Target, the regulatory protein RecX from Clostridia: MKIKAERGKANKIHILCDGEYTYTVDADFWYSCPYRSVQSIDDEQELAEFNFSVGSRCAFNAGLRLLGYGDHSKKELTRRLVQKGHSKECAEAAADRLEELGYIDDERCAENLARTLSERKGMSAKRVACELIRKGIPREIADNAASGLDFDPILRIIELLNTKYSRSLSDEKGVKRTIASLQRLGYGWSDIKSALRQAELETEDFDDV

Starting design, a 74-residue minibinder: SSDDDSGLSLEERLERIAREAEERVGATDDPEEVRRIAREVMEKLRELVKEYGEDKVGDQFVDIGHKVIKRNSR

Co-folded model of the target and the binder:
Amino acid sequence: MKIKAERGKANKIHILCDGEYTYTVDADFWYSCPYRSVQSIDDEQELAEFNFSVGSRCAFNAGLRLLGYGDHSKKELTRRLVQKGHSKECAEAAADRLEELGYIDDERCAENLARTLSERKGMSAKRVACELIRKGIPREIADNAASGLDFDPILRIIELLNTKYSRSLSDEKGVKRTIASLQRLGYGWSDIKSALRQAELETEDFDDV
Amino acid sequence: SSDDDSGLSLEERLERIAREAEERVGATDDPEEVRRIAREVMEKLRELVKEYGEDKVGDQFVDIGHKVIKRNSR
């Protein structure tokens, strides 16, 4: 394989492999690596090492750009890098390095998303854990973040009944829709029933004199 | 007032972020503090991406990310 490096704008180096633009890396990396003076690589082992070294830096730089749009789990970032054309090995190495340096952190990503899902969406801890796993958070981290929410499910349902569902409890059809909605948020029937009973008791004794 | 009241250009705002990050990273030996600085830089850069678009900020995002790493390298 023939290798040619061309200086691009600012600090960019474009790497051509057999005449085809294959990688773009930063100049600091290129001029500090062993390949800066290499015009061809024919050995299969050396070629694999070249593609991993240069490709991992290329994937790392692409990962930094993706993080400009928002936070990512490690798994989600790796998947997006592969979808952009990086090899799985390079994408994984880049994501590992970004995690090591603090640019991604699955635990913080999980904690922040868990709080948003619970507070803004009203989700139960069980539903929060499921959504975190769908976002690529490891099961152990997702379970820990969900358990760290530290709320009583019955009290949370009462709060939702008094806010989100406050106008839905006036007739039997509205109560049935409210129960279905709470079940979709991941609350169990036992907790829903207890919350409905407790809310009814709290309002049953009110006389407006 | 905020730090954007002076009418700074995008390039001037990016240079300020990079300089402040390099100073803070150079002032500590604690790897956890460096990780905290990296997160704060990422948040500042994301605000610039929202304001100016990724097309104008993306390359500088990479450059600034490497400046924080370079100061932290062993």
């Amino acid at each position: 394989m023939k290798i040619k490096a061309e200086r691009g704008k600012a600090n960019k180096i474009h790497i051509l492999c057999d005449g085809e633009y294959t990688y773009t890396v930063d100049a600091d990396f290129w001029y500090s690596c062993p390949y800066r003076s290499v015009q061809s690589i024919d050995d299969e082992q050396e070629l694999a090492e070249f593609n991993f070294s240069v490709g991992s830096r290329c994937a790392f730089n692409a990962g930094l750009r993706l993080l400009g749009y928002g936070d990512h789990s490690k798994k989600e970032l790796t998947r997006r890098l592969v979808q952009k054309g990086h090899s799985k090995e390079c994408a994984e190495a880049a994501a590992d390095r970004l995690e090591e340096l603090g640019y991604i952190d699955d635990e913080r990503c999980a904690e922040n998303l868990a709080r948003t899902l619970s507070e803004r969406k009203g989700m139960s801890a069980k539903r929060v854990a499921c959504e975190l796993i769908r976002k690529g958070i490891p099961r152990e981290i997702a379970d820990n973040a969900a358990s760290g929410l530290d709320f009583d499910p019955i009290l949370r349902i009462i709060e939702l009944l008094n806010t989100k569902y406050s106008r839905s409890l006036s007739d039997e059809k509205g109560v049935k829709r409210t129960i279905a909605s709470l079940q979709r948020l991941g609350y169990g029937w036992s907790d829903i029933k207890s919350a409905l009973r407790q809310a009814e008791l709290e309002t049953e004794d009110f006389d407006d004199v | 007032s905020s730090d954007d009241d002076s009418g700074l250009s995008l390039e001037e705002r990016l240079e300020r972020i990079a300089r402040e990050a390099e100073e803070r990273v150079g002032a500590t030996d604690d790897p956890e503090e460096v990780r905290r600085i990296a997160r704060e830089v990422m948040e500042k850069l994301r605000e610039l991406v929202k304001e100016y678009g990724e097309d104008k900020v993306g390359d500088q995002f990479v450059d600034i990310g490497h400046k924080v790493i370079k100061r932290n390298s062993r």

The site on RecX was mostly helical. Phe60, Leu64, Leu67, Leu101 and Tyr103 formed a hydrophobic surface, accompanied by the charged Lys12 and Arg65 and a loop carrying Gly70 and Asp71. The binder met it with helices 2 and 3.

All structures, and all gains, losses and ties in binding, were computed rather than measured. Each variant was made from, and compared with, the best design so far, called the reference.

## Ile69Met

Ile69, in binder helix 3, lay against the target's Phe60, Leu101 and Tyr103. The Ile69Met variant and the reference were predicted to bind about equally, so isoleucine stayed. Methionine kept Phe60 and Leu101 but lost Tyr103, suggesting some latitude in the shape of this hydrophobic side chain.

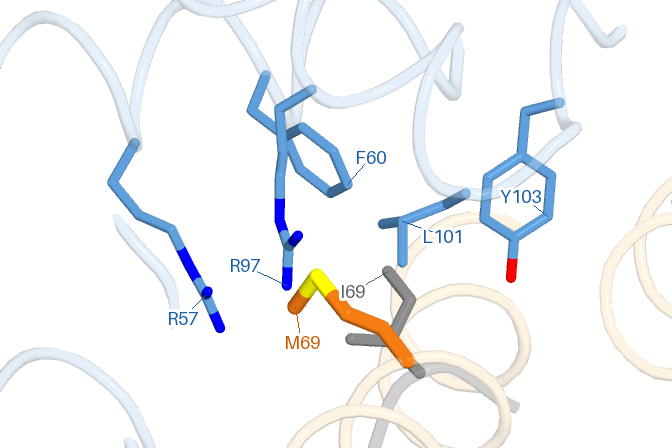
Ile69Met, with the old side chain gray, the new one orange and target residues, including Phe60, Leu101 and Tyr103, blue. In every panel, a dashed line is a polar contact in that particular model; the text counts only contacts that most of the models share.

## Val68Ile

Val68, in helix 3, only grazed the target's Tyr103. After Val68Ile, the computed affinity was about the same, and valine was retained. The larger isoleucine made equally marginal contact.

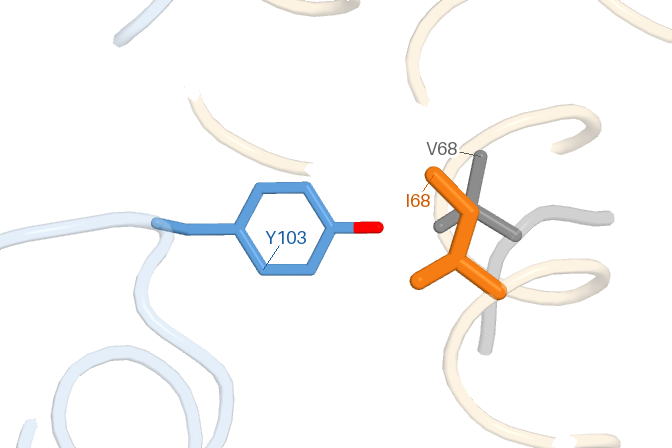
Val68Ile beside the target's Tyr103.

## Glu22Gln

Glu22, in binder helix 1, had no lasting contact with RecX. According to the structural model, Glu22Gln increased binding, and the variant became the reference. Glutamine made no steady contact either, while the binder's Ile69 lost its packing against target Phe60. The substitution removed a negative charge, but the contacts did not explain the gain.

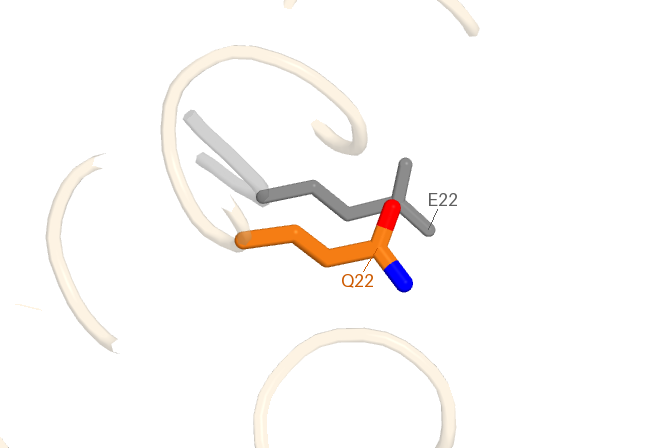
Glu22Gln, with no target residue near enough to draw.

## Gly65Met

Gly65, in helix 3, hydrogen-bonded through its backbone to the target's Tyr103. Gly65Met sent predicted binding up and was carried forward. In place of that bond, methionine packed against target Leu64 and Tyr103, probably filling hydrophobic space that glycine had left empty. Elsewhere, binder Val62 gained contact with target Leu64, and binder Arg46 added a hydrogen bond to the target's Gly70 backbone and a salt bridge to Asp71.

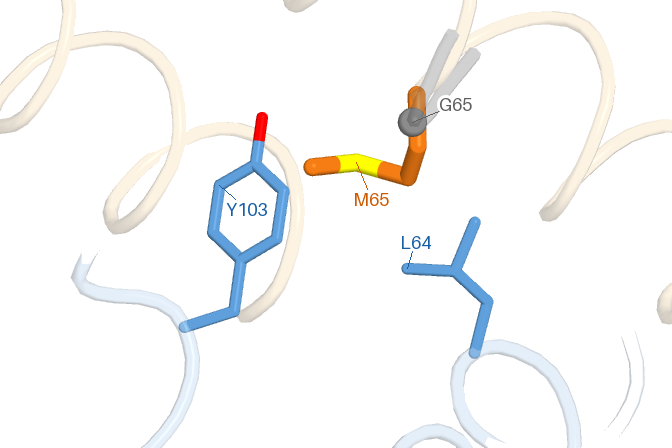
Gly65Met with the target's Leu64 and Tyr103.

## Asp63Ser

Asp63, in helix 3, hydrogen-bonded to the target's Asn11. Asp63Ser seemed inconsequential for modelled binding and was not kept. Serine had no steady partner, suggesting that the bond was dispensable. Binder Asp59 gained contact with target Ala10, while binder Arg35 lost its hydrogen bond to the target's Glu100 backbone.

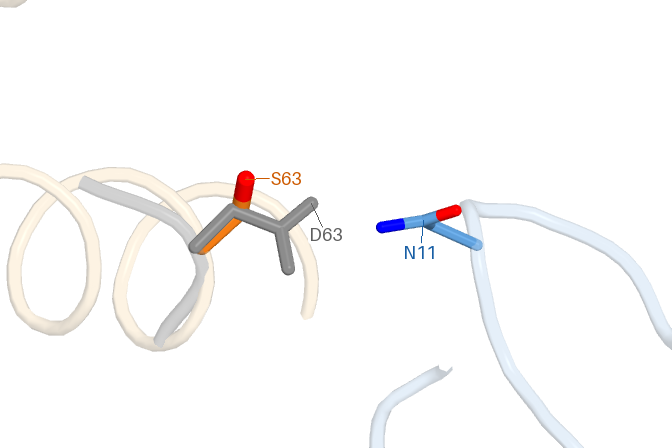
Asp63Ser near the target's Asn11.

## His66Phe

His66, in helix 3, rested on the target's Asp26 and Phe60 and hydrogen-bonded to Arg57 and Asn61. Relative to the reference, His66Phe was expected to bind worse and was dropped. Phenylalanine touched the same residues without the hydrogen bonds. Its bulky, rigid ring may have disturbed the fit, since binder Val62 lost contact with target Asn61 and Leu64, and binder Arg46 lost its salt bridge.

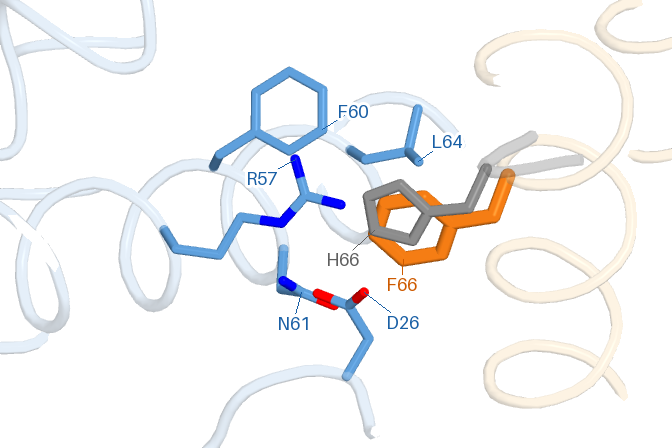
His66Phe among the target's Asp26, Arg57, Phe60, Asn61 and Leu64.

## Glu54Lys

Glu54, in helix 3, formed a salt bridge with the target's Arg65 and leaned on Tyr69. Set against the reference, the Glu54Lys variant was predicted to bind more weakly, so glutamate stayed. Lysine still touched Tyr69, but the bridge was gone. Replacing a complementary charge with a like one was the likely cost.

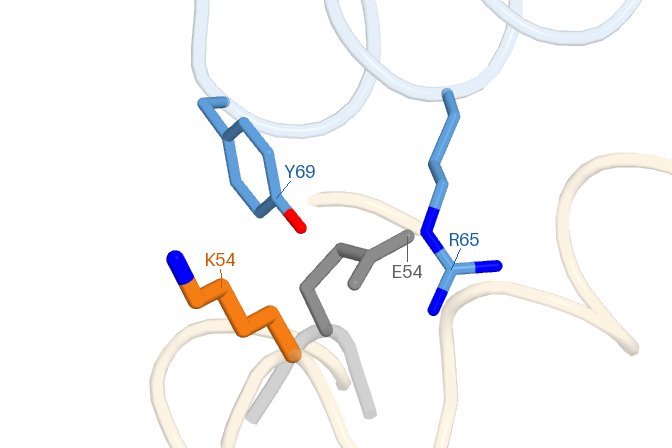
Glu54Lys with the target's Arg65 and Tyr69.

## Asp63Thr

The binder's Asp63 still held its hydrogen bond to target Asn11. After Asp63Thr, predicted affinity was essentially unchanged, and the reference stood. Like serine, threonine made no lasting contact, and binder Asp59 again met target Ala10. The bond apparently mattered little, or its loss was offset.

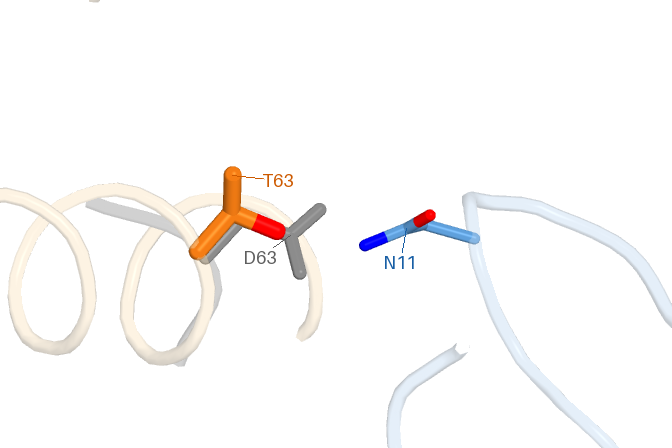
Asp63Thr near the target's Asn11.

## Arg46Ala

Arg46, in helix 2, hydrogen-bonded to the target backbone at Leu67 and Gly70, lay along Gly68, Gly70 and Asp71, and formed a salt bridge with Asp71. In the model, Arg46Ala decreased binding sharply and was rejected. Alanine merely brushed Gly68, and binder Arg35 lost its bond to target Glu100. Arginine's reach, charge and hydrogen bonding probably anchored the binder to the target's Gly70 loop.

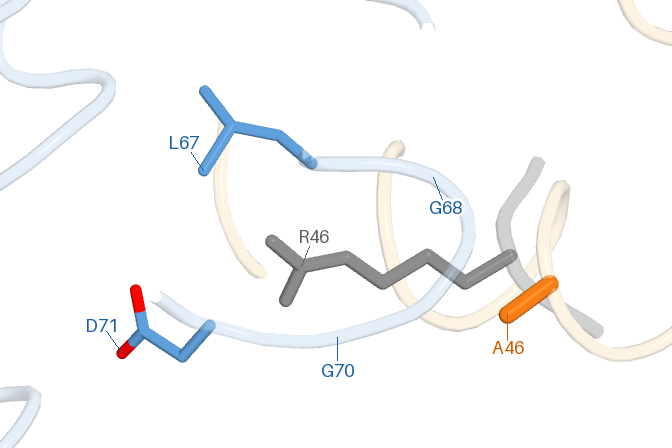
Arg46Ala with the target's Leu67, Gly68, Gly70 and Asp71.

## Ala38Trp

Ala38, in helix 2, sat against the target's Tyr103. With Ala38Trp on the binder, computed binding went down, and alanine was retained. Tryptophan touched target Leu101 as well as Tyr103, so the contacts alone did not explain the loss. The ring may have been too large for so close an approach.

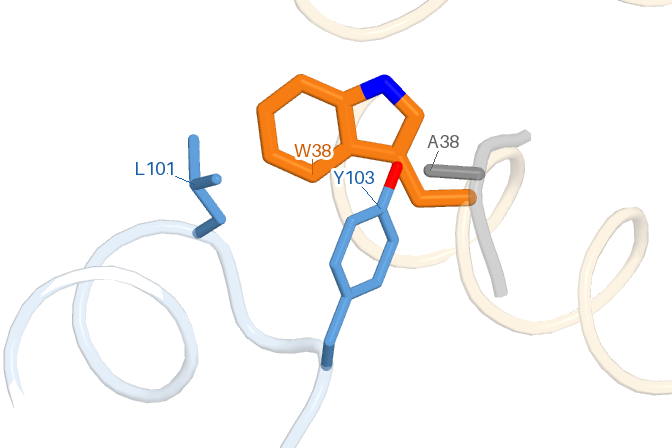
Ala38Trp beside the target's Leu101 and Tyr103.

## Phe61Trp

Phe61, in helix 3, packed against the target's Leu64 and Gly68. Placed in the reference, Phe61Trp appeared unfavorable to predicted binding and was discarded. Tryptophan kept those contacts, reached target Leu67 and hydrogen-bonded to the Leu64 backbone. The added contacts left the decline unexplained, though the larger ring may have fitted less comfortably against the target helix.

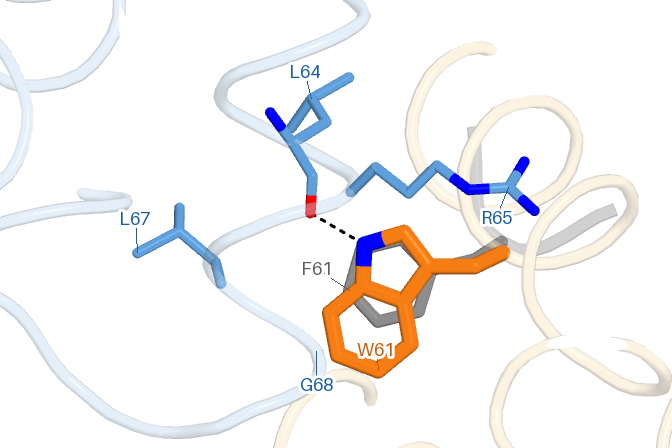
Phe61Trp with the target's Leu64, Arg65, Leu67 and Gly68.

## Arg46Lys

The binder's Arg46 paired with target Asp71 and bonded to the backbone of Leu67 and Gly70. Relative to the reference, Arg46Lys was predicted to bind worse, so arginine stayed. Lysine preserved the salt bridge and the packing against target Gly68 and Gly70, but lost the backbone bonds. As the decline was smaller than with alanine, charge and length probably supplied part of arginine's contribution, and guanidinium hydrogen bonds another part.

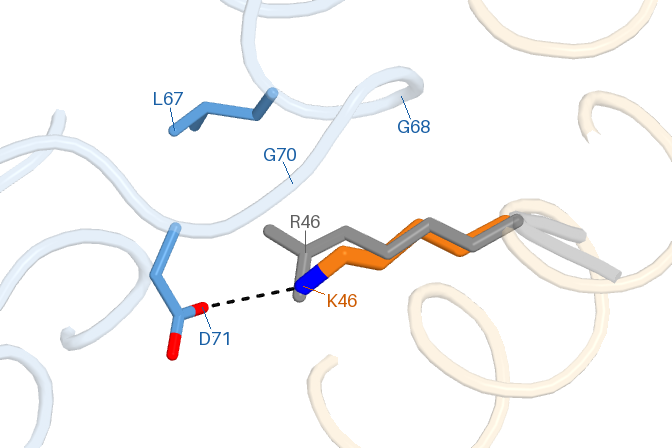
Arg46Lys with the target's Leu67, Gly68, Gly70 and Asp71.

## Asn72Met

Asn72, in the loop after helix 3, had no steady partner on RecX. The Asn72Met variant roughly matched the reference in computed binding and was not adopted. Methionine reached the target's Leu101, but a contact from a possibly mobile tail may have been worth little.

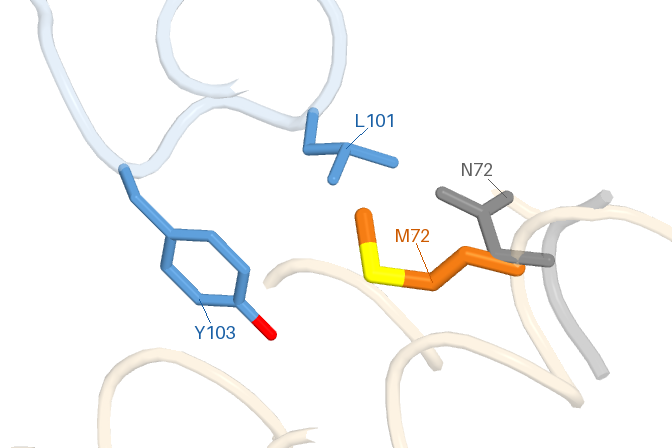
Asn72Met near the target's Leu101 and Tyr103.

## His66Leu

The binder's His66 still touched target Asp26 and Phe60 and hydrogen-bonded to Arg57 and Asn61. After His66Leu, predicted affinity was higher, and the variant became the reference. Leucine gave up the hydrogen bonds and nestled against target Asp26, Phe60, Asn61 and Leu64. Given the loss with phenylalanine, shape probably mattered alongside hydrophobicity: the smaller, branched leucine engaged Leu64, which neither ring did.

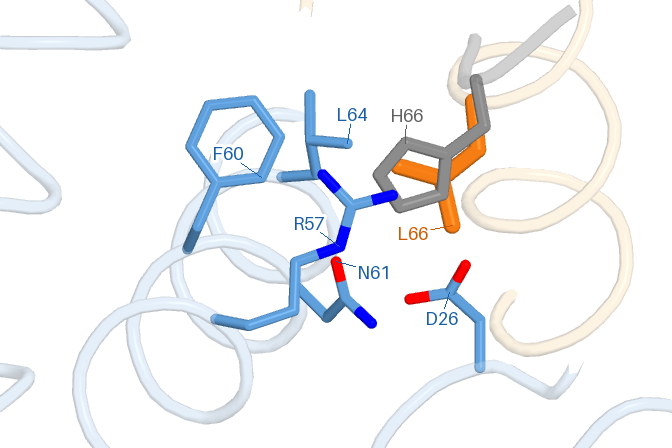
His66Leu among the target's Asp26, Arg57, Phe60, Asn61 and Leu64.

## Arg39Tyr

Arg39, in helix 2, lay near the like-charged target Arg108. According to the model, Arg39Tyr left binding largely unaffected, and it was not kept. Tyrosine removed the like-charge pairing, packed against target Asp71 and Arg108, and hydrogen-bonded to Asp71. Why these contacts brought no gain was unclear.

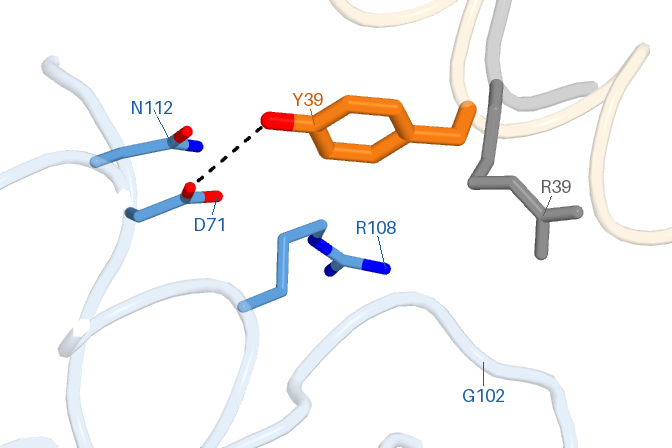
Arg39Tyr with the target's Asp71, Gly102, Arg108 and Asn112.

## Val49Ile

Val49, in helix 2, scarcely reached the target's Gly68. With Val49Ile, predicted binding was flat against the reference, so valine remained. Isoleucine rested more fully on Gly68, perhaps burying too little extra surface to matter.

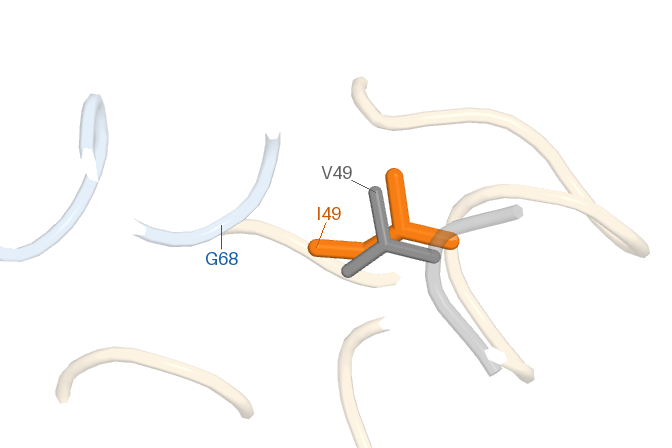
Val49Ile beside the target's Gly68.

## Arg74Gln

Arg74, at the binder's C terminus, made no persistent contact with RecX. Arg74Gln seemed neutral for computed binding and was not carried forward. Glutamine also stayed clear of the target, which probably explained the tie.

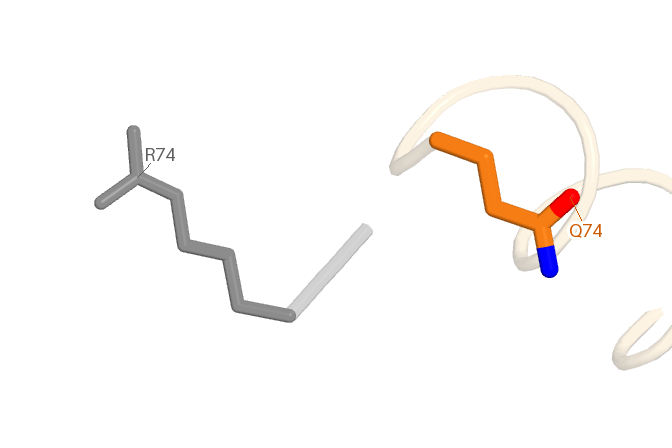
Arg74Gln, with the old binder laid onto the new pose and no target residue near enough to draw.

## The resulting design

The best design overall carried Glu22Gln, Gly65Met and His66Leu: SSDDDSGLSLEERLERIAREAQERVGATDDPEEVRRIAREVMEKLRELVKEYGEDKVGDQFVDIMLKVIKRNSR

It was predicted to bind far better than the starting design, and its interface was modelled with confidence.

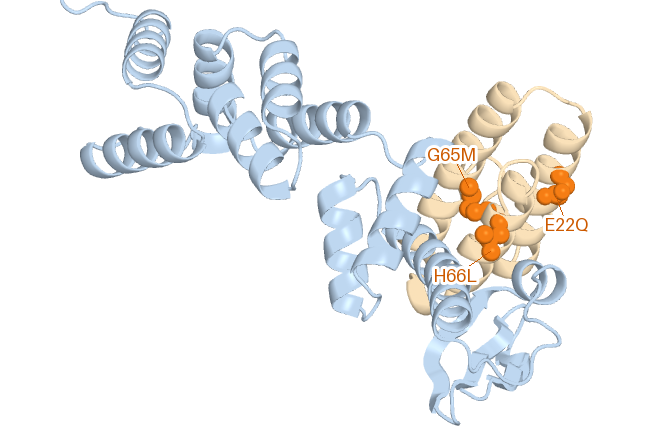
The final complex, with RecX pale blue, the binder pale orange and side chains that differ from the start as orange spheres.

## What the predictions favored

On binder helix 3, the predictions favored hydrophobic side chains of moderate size: methionine at 65 against target Leu64 and Tyr103, and leucine at 66 against Phe60 and Leu64. The binder's Ala38, Met42, Phe61, Val62 and Ile69 completed this surface, although 42 and 62 were never varied.

Among polar contacts, they favored arginine at binder position 46, engaging the target backbone and Asp71, and glutamate at 54, opposite target Arg65. The binder's untested Asp59 also paired with target Lys12 and Arg65. Glutamine was preferred at binder position 22 for no evident reason.

They disfavored shortening Arg46, reversing the charge at 54, and placing tryptophan at 38 or 61 or phenylalanine at 66. The substitutions tried at binder positions 39, 49, 63, 68, 69, 72 and 74 made little difference, even where they added contacts.